# Recognizing the strands and helices of HicB

A protein surface that mixes carboxylates, exposed backbone and nonpolar side chains poses a problem of desolvation: a partner must cover the greasy parts while compensating the polar groups for any water they lose. The antitoxin HicB from Bacillota presented such a surface to a 93-residue helical minibinder.

Target sequence: MKKLIYPCVVRKEDDIYYANFPDFNACFTDAESIDELFANTKEVLNGVIFTMLKNKMDLPNASENIKLEEGEFLILVESPVGAIKDRINNMAVKKTLTLPSWMNEMAMEHDINFSQVLQEGLKRELNIK

Starting binder sequence: MTEEERLARSRRLLEEAKEAIVEVLDSTDEELTDEEFSKLLNGLIKFVKDNKISTRIFPEPSHASSTGVEMIIAIKQGEATKQILKYLLRRLS

Modelled complex:
């Protein structure tokens, strides 16, 4: 399963951790403990990546040479981008279709699952098991 | 500063920033260019970071960031309008 790792710059001020991912335009969070910091940085990174991939955007390359200012430290945050892509690909999509009246009536009388039959037909046409 | 005071400050400052952006949008009937939308968005992001607006005012840690990404996407796709930006700003509440 594909995973990507991005650097996250953290600064602690007044007992609050402020975290920012420099490779992304708007990916940041804050936390009041180390445990929360790890949870929040994973959540915000995954949320941004989900939104970008759902909208068919390319992900940025991870920076390798980040200059830290005084009081900053770096953490590396992993994102399961393969699993995120799988989740996006499995989201249901509505399709509006038309059928001859007789076909619709017969299918309804036999309690046919239109979605399932459509998916099976598409898999056959696409040569997918 | 207590957590309650910090959250109240964050909500107040965010609303002030949103109102300022709406005022800019309402200052003319013409739509903004992509460059103008980018300047407004980057200004909002910088304002949030510079004022240390707590992300705890949102239902999830990712909410503010993901909304910002949606604004960036609209700009890049040439779909940014005042109506879309106002809608996205409302979602930050």
């Amino acid at each position: 399963m594909k995973k990507l790792i991005y650097p996250c710059v953290v600064r602690k001020e007044d007992d609050i951790y402020y975290a920012n991912f420099p490779d992304f335009n708007a990916c940041f969070t804050d936390a009041e403990s180390i445990d929360e910091l790890f949870a929040n940085t994973k959540e915000v990174l995954n949320g941004v990546i989900f939104t970008m991939l759902k909208n068919k955007m390319d992900l940025p390359n991870a920076s390798e040479n980040i200059k830290l200012e005084e009081g900053e430290f770096l953490i590396l945050v992993e994102s399961p981008v393969g699993a995120i892509k799988d989740r996006i690909n499995n989201m249901a999509v509505k399709k509006t279709l038309t059928l001859p009246s007789w076909m619709n009536e017969m299918a309804m009388e036999h309690d046919i699952n239109f979605s399932q039959v459509l998916q099976e037909g598409l898999k056959r046409e696409l040569n997918i098991k | 500063m207590t957590e309650e005071e910090r959250l109240a400050r964050s909500r107040r400052l965010l609303e002030e920033a949103k109102e300022a952006i709406v005022e800019v949008l309402d200052s003319t009937d013409e739509e903004l260019t992509d460059e103008e939308f980018s300047k407004l968005l980057n200004g909002l992001i910088k304002f949030v970071k510079d004022n240390k607006i707590s992300t705890r005012i949102f239902p999830e840690p990712s909410h503010a960031s993901s909304t910002g990404v949606e604004m960036i996407i609209a700009i890049k796709q040439g779909e940014a309008t005042k109506q879309i930006l106002k809608y996205l700003l409302r979602r930050l509440s």

All structures and effects described here came from a structural model and remain plausible but untested predictions. Each variant was made from the best design so far, called the reference, and compared with it. Mutations always refer to the binder.

## The target's strands and the edges of the site

The first variant combined Lys49→Asp and Glu60→Asn. Lys49, in the binder's second helix, had hydrogen-bonded to target Asn20 and rested against Phe28, while the binder's loop residue Glu60 lay near the like charge of target Glu43. The pair was predicted to be very harmful, and no reliable binding arrangement emerged. A short, acidic aspartate probably could not replace the lysine's contacts, although either mutation may have been responsible.

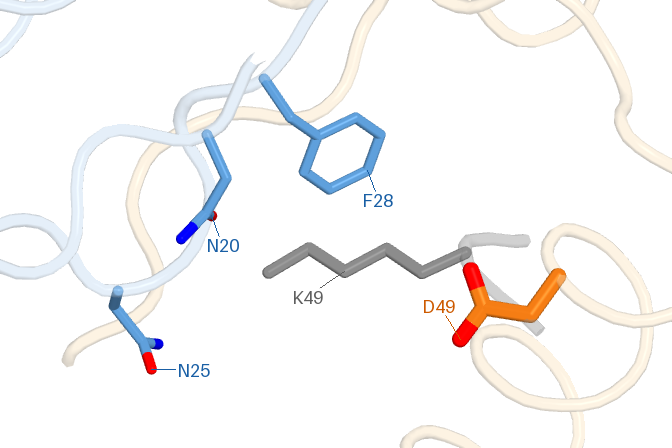
Lys49→Asp is shown near target Asn20, Asn25 and Phe28, with the old side chain gray, the new one orange and target residues blue. The close-ups each come from a single predicted structure, whose polar contacts are dashed; the discussion ignores those that don't recur across predictions.

Gln77→Gly removed a side chain in the third helix that had only grazed target Asn55. The modelled interaction got far weaker, and the binder could not be placed with confidence. So slight a contact hardly explained this; glycine's flexibility may instead have unsettled the helix.

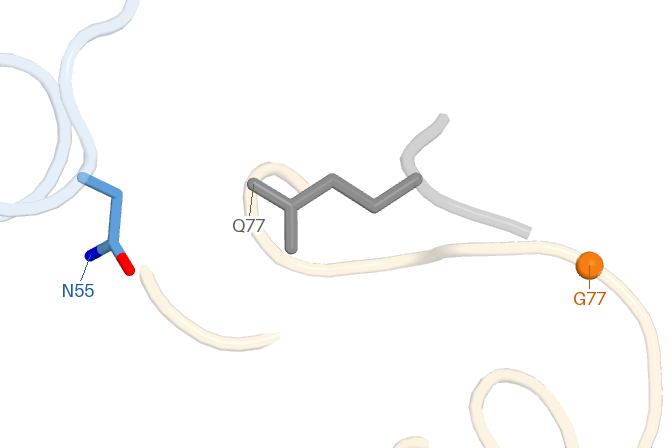
Gln77→Gly is shown beside target Asn55, with the variant laid onto the reference pose.

Ser54→Val and Glu60→Ser altered the loop between the second and third helices, where Ser54 had brushed target Asp30 and Glu60 had faced target Glu43. Together they were predicted to destabilize the complex greatly. Val54 lay against target Asp30, and Ser60 scarcely reached target Glu43. Crowding a carboxylate with a nonpolar group may have been costly, or Glu60 may have mattered despite its apparent repulsion.

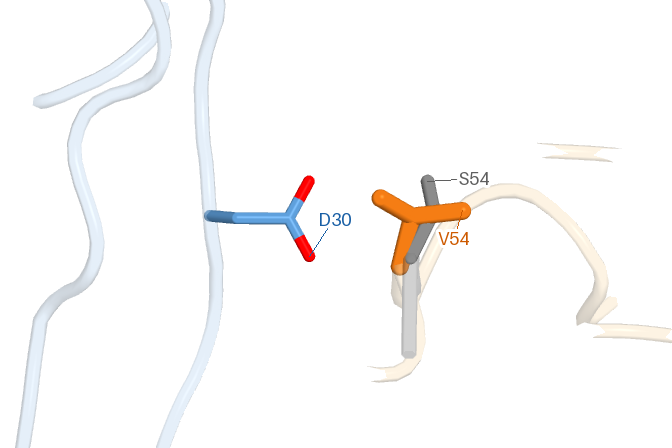
Ser54→Val is shown next to target Asp30.

Thr55→Ser came with Arg56→Lys. In the same loop, Thr55 had touched target Phe28 and Thr29 and hydrogen-bonded to Thr29 and Asp30, while Arg56 formed salt bridges with target Glu32 and Glu36. The combination was predicted to be harmless but brought no gain, and it was not kept. Ser55 retained the bonds to target Asp30, and Lys56 still lay against target Glu32 and paired with Glu36. These surviving contacts apparently sufficed.

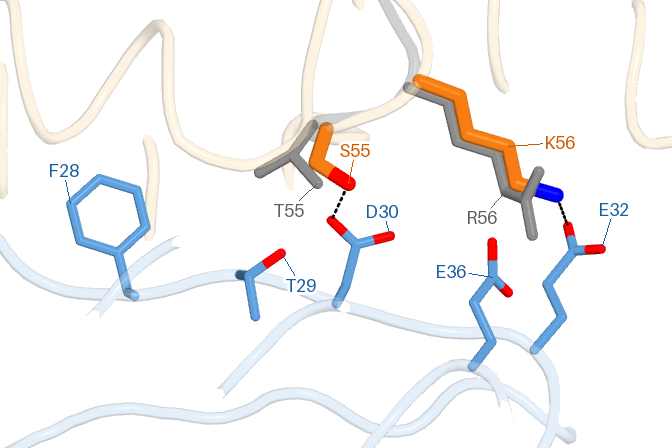
Thr55→Ser and Arg56→Lys are shown with target Phe28, Thr29, Asp30, Glu32 and Glu36.

Lys52→Val replaced a loop residue that had formed a salt bridge with target Glu13 and leaned on Tyr18. A large destabilization was predicted, with no dependable pose for the complex. Valine, short and branched close to the backbone, probably lacked the reach to cover these strand residues.

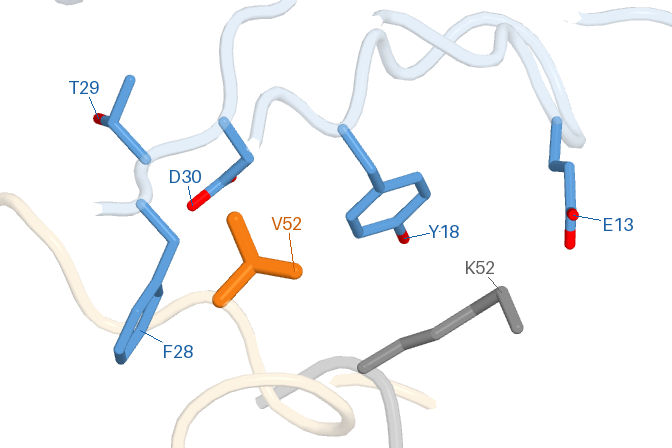
Lys52→Val is overlaid on the reference pose near target Glu13, Tyr18 and Phe28.

Arg56→Tyr put an aromatic ring in place of the cation that had bridged target Glu32 and Glu36. This mutation was predicted to be very harmful. The binder's placement became too uncertain to assign new contacts, but loss of a positive charge beside two carboxylates was a likely cause.

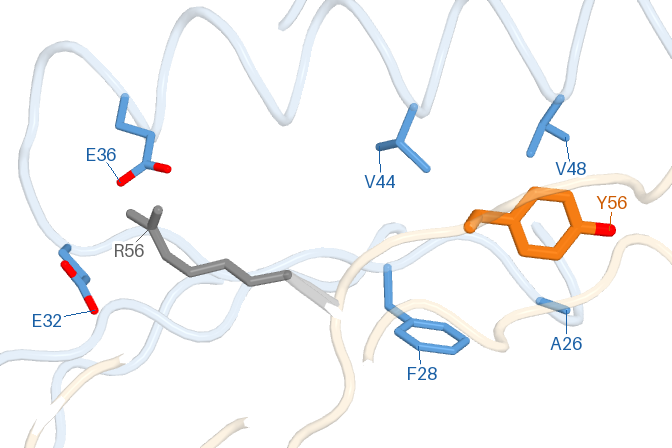
Arg56→Tyr is overlaid on the reference pose, with target residues including Phe28, Glu32 and Glu36.

## The target's helical face and its surroundings

Ser66→Val changed a residue in the third helix that had made only glancing contact with target Gly47, Val48 and Thr51. The modelled interaction got stronger, and this variant became the reference. Val66 settled against target Gly47 and Thr51. Glycine leaves a shallow hollow on a helix surface, which valine probably filled better than the small, polar serine had. Elsewhere, binder Ala64 met target Phe28 and binder Lys76 met target Met57, while binder Ser62 lost its hydrogen bond to target Glu43.

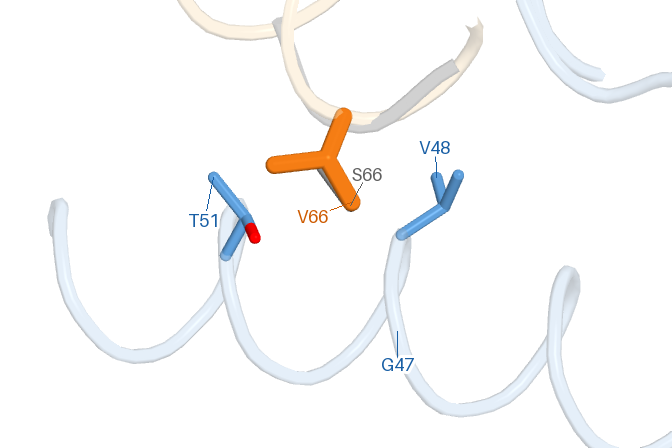
Ser66→Val is shown facing target Gly47, Val48 and Thr51.

The next variant joined Lys52→Leu to Ser65→Trp. Lys52 had engaged target Glu13 and Tyr18, and Ser65, in the third helix, had hydrogen-bonded to the backbone of target Phe28. The two were predicted to destabilize the complex severely, leaving no trustworthy pose. Tryptophan may have been too large to sit so near the target backbone, and leucine could not form the salt bridge, but their effects could not be separated.

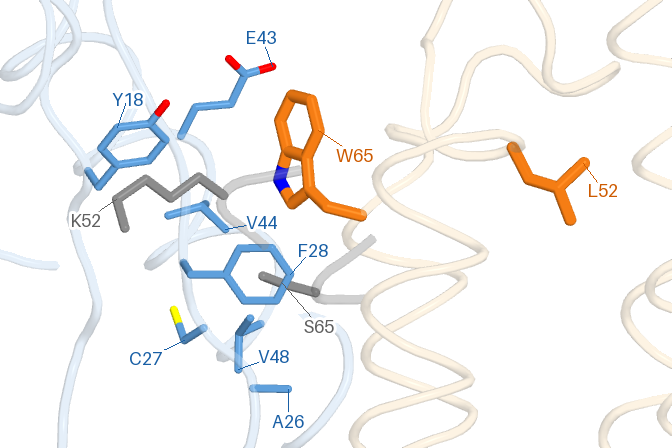
Lys52→Leu and Ser65→Trp are shown among target residues including Tyr18, Ala26, Cys27, Phe28 and Val44.

Farther along the third helix, Ile72→His replaced a side chain that had rested on Asn25 in a target loop. It was predicted to be harmful. His72 kept that contact and even added a hydrogen bond to target Asn25, so the contacts did not explain the result. A new hydrogen bond does not necessarily repay the cost of taking its partners out of water.

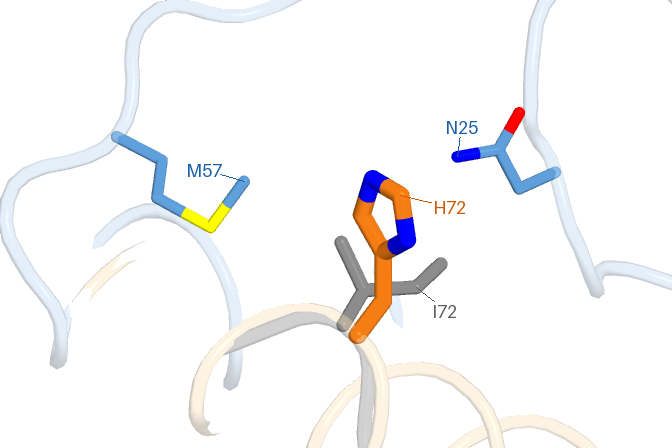
Ile72→His is shown with target Asn25 and Met57.

Ile45→Met was paired with Pro61→Ala. From the second helix, Ile45 had touched target Ala26, while Pro61 in the loop lay against target Asn40 and Glu43. The modelled interaction weakened. Met45 shifted to target Phe28, and Ala61 touched target Asn40 and made a backbone hydrogen bond to Glu43. Binder Lys49 lost its hold on target Asn20 and Phe28, and binder Arg6 its salt bridge to target Glu32. Methionine may have displaced Lys49, or the loop may have loosened without proline.

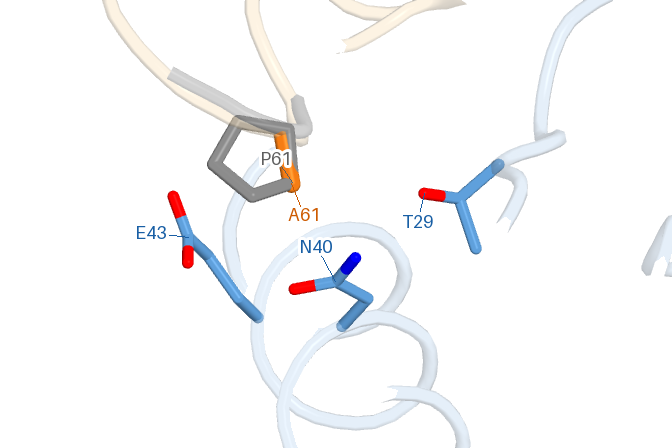
Pro61→Ala is shown with target Thr29, Asn40 and Glu43.

Lys52→Tyr exchanged the lysine that had contacted target Glu13 and Tyr18 for an uncharged ring. The mutation was predicted to be harmless, with no clear benefit, so lysine stayed. Tyr52 spread across target Arg11, Glu13 and Tyr18. Set beside the valine result, this suggested that a side chain with enough reach and surface could make up for the salt bridge.

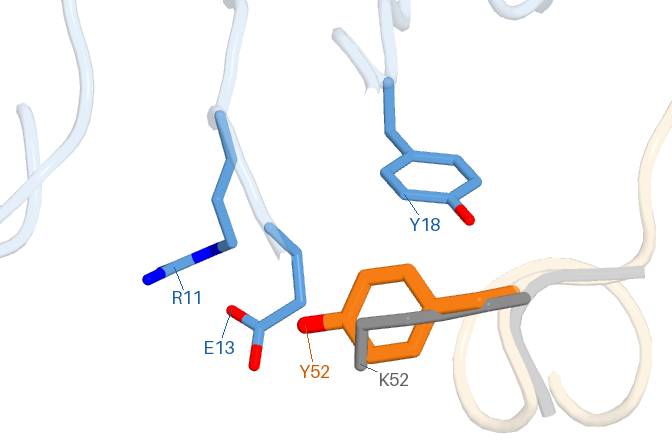
Lys52→Tyr is shown beside target Arg11, Glu13 and Tyr18.

## The acidic patch and the middle of the interface

Arg56→Lys appeared again, now with Ile72→Glu. Arg56 had paired with target Glu32 and Glu36, and Ile72 had lain against target Asn25. This combination was predicted to stabilize the complex, and both mutations joined Val66 in the reference. Lys56 touched target Glu32 and kept the salt bridge to Glu36, whereas Glu72 only skimmed target Asn25. That asparagine instead gained a hydrogen bond from binder Asn42 and a contact with binder Ile45. The rearrangement may have supplied the benefit, but neither mutation was examined alone.

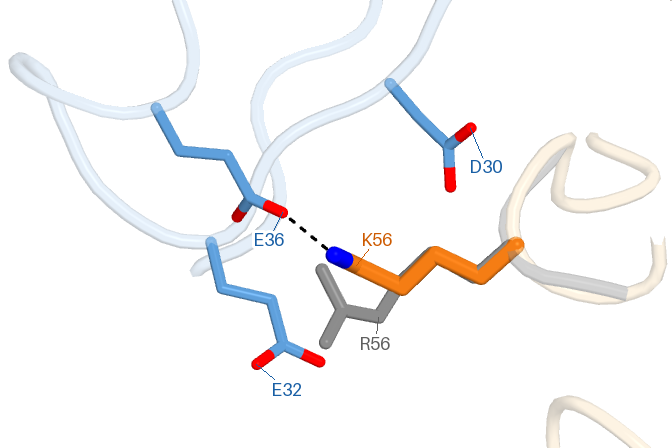
Arg56→Lys is shown with target Asp30, Glu32 and Glu36.

Ser65→Asn enlarged the residue that had bonded to the backbone of target Phe28. The mutation was predicted to be harmful. Asn65 bonded to the backbone of target Cys27 and Phe28 and also pressed on Ala26 and Val44, while binder Ser62 regained hydrogen bonding to target Glu43. However, binder Lys52, Lys56 and Ala64 lost their packing against target Glu13, Glu32 and Phe28, respectively. The larger side chain probably gained local contacts at the expense of the wider fit.

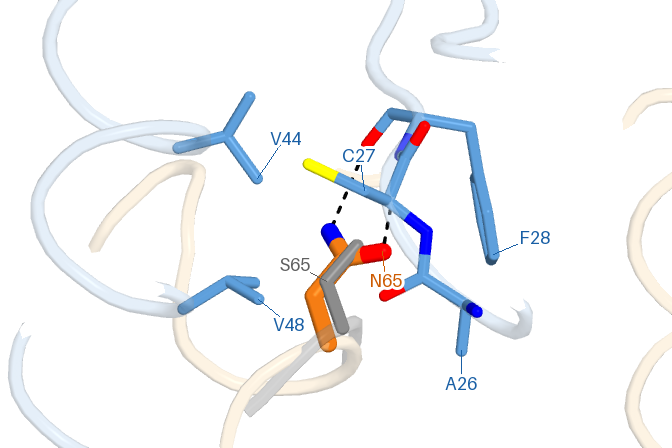
Ser65→Asn is shown among target Ala26, Cys27, Phe28, Val44 and Val48.

Ser54→Lys and Thr55→Asn changed adjacent loop residues. Both had hydrogen-bonded to target Asp30, and Thr55 had also bonded to target Thr29 and touched Phe28. The modelled interaction became much weaker, and its geometry was left unresolved. Although lysine might seem a natural partner for aspartate, the two small hydroxyl side chains probably fitted this strand in a way that the new pair could not.

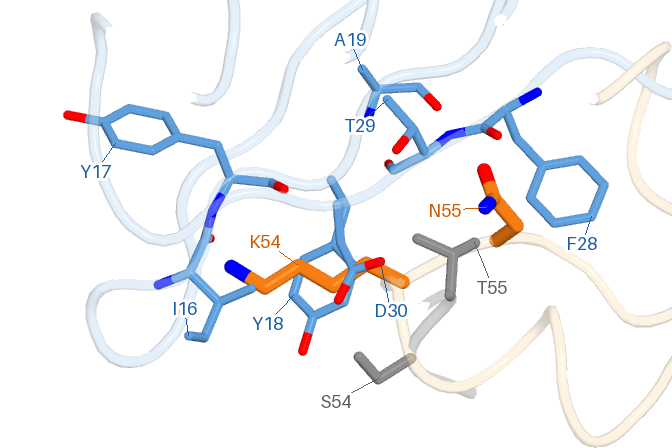
Ser54→Lys and Thr55→Asn are overlaid on the reference pose near target Tyr18, Phe28, Thr29 and Asp30.

Val66→Trp placed a bulky ring where valine had nestled against target Gly47 and Thr51. It was predicted to destabilize the complex. Trp66 touched only Thr51 on the target, and binder Lys52 lost its packing against target Glu13. The hollow over the glycine appeared to suit valine better than either the smaller serine or the much larger tryptophan.

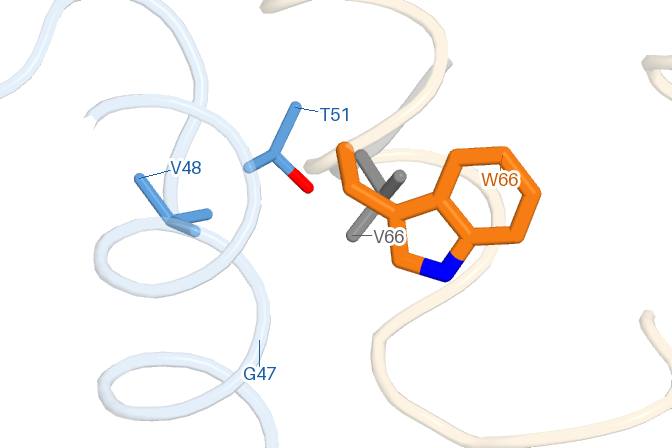
Val66→Trp is shown facing target Gly47, Val48 and Thr51.

Lys56→Tyr replaced the lysine that had lain along target Glu32 and formed a salt bridge with Glu36. The modelled interaction got weaker. Tyr56 kept the contact with target Glu32 and offered Glu36 a hydrogen bond. As when tyrosine replaced arginine here, a neutral hydroxyl seemed a poor substitute for a positive charge.

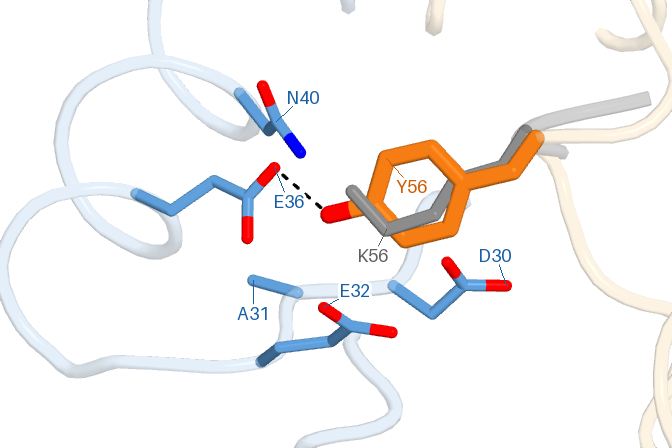
Lys56→Tyr is shown with target residues including Asp30, Glu32, Glu36 and Asn40.

Glu3→Ser removed a negative charge in the first helix that had sat close to target Glu32. The predicted effect was neutral, and the mutation was not carried forward. Ser3 hydrogen-bonded to target Glu32. Water may have screened the original repulsion and competed with the new bond, leaving little difference between them.

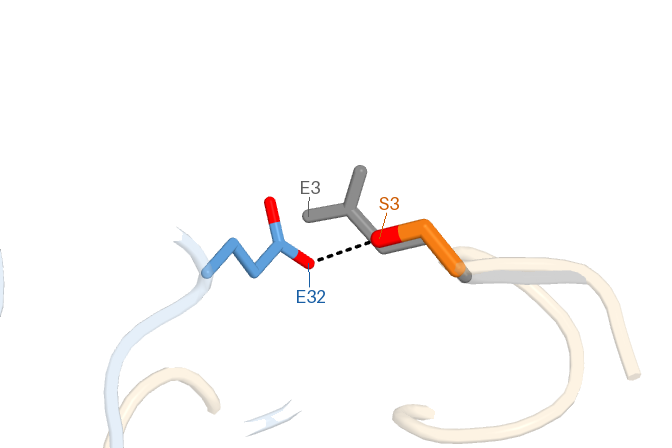
Glu3→Ser is shown beside target Glu32.

## The interface as a whole

The best design carried Arg56→Lys, Ser66→Val and Ile72→Glu. Its modelled interaction was far stronger than that of the starting binder, and its interface was predicted with confidence.

Final binder sequence: MTEEERLARSRRLLEEAKEAIVEVLDSTDEELTDEEFSKLLNGLIKFVKDNKISTKIFPEPSHASVTGVEMEIAIKQGEATKQILKYLLRRLS

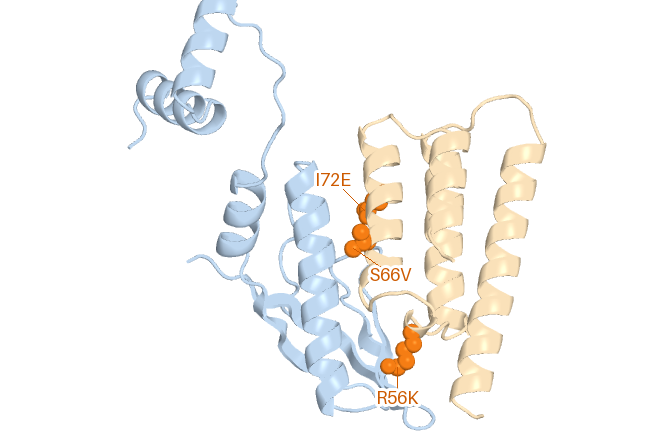
The whole final complex is shown with the target pale blue, the binder pale orange and the side chains from Arg56→Lys, Ser66→Val and Ile72→Glu as orange spheres.

Against the target's helical face, the predictions favored a compact nonpolar side chain at binder position 66, covering target Gly47 and Thr51. Binder Val69 and Ile73, which were never varied, extended this surface toward target Val48 and Met57. Along the target strand from Phe28 to Asp30, the preferred designs kept small hydroxyl residues at binder positions 54, 55 and 65. Target Glu32 and Glu36 were best met by lysine or arginine at position 56, while target Glu13 and Tyr18 called for reach at position 52, from either lysine or tyrosine.

Other preferences rested on paired mutations and were less certain: keeping binder Ile45, Lys49, Glu60 and Pro61, and combining Glu72 with Lys56. The predictions argued against enlarging binder Ser65, and against valine at 52, tyrosine at 56, tryptophan at 66, histidine at 72 and glycine at 77. Overall, they favored side chains whose size and charge preserved the fit of the whole interface over those that merely added a hydrogen bond or removed an apparent repulsion.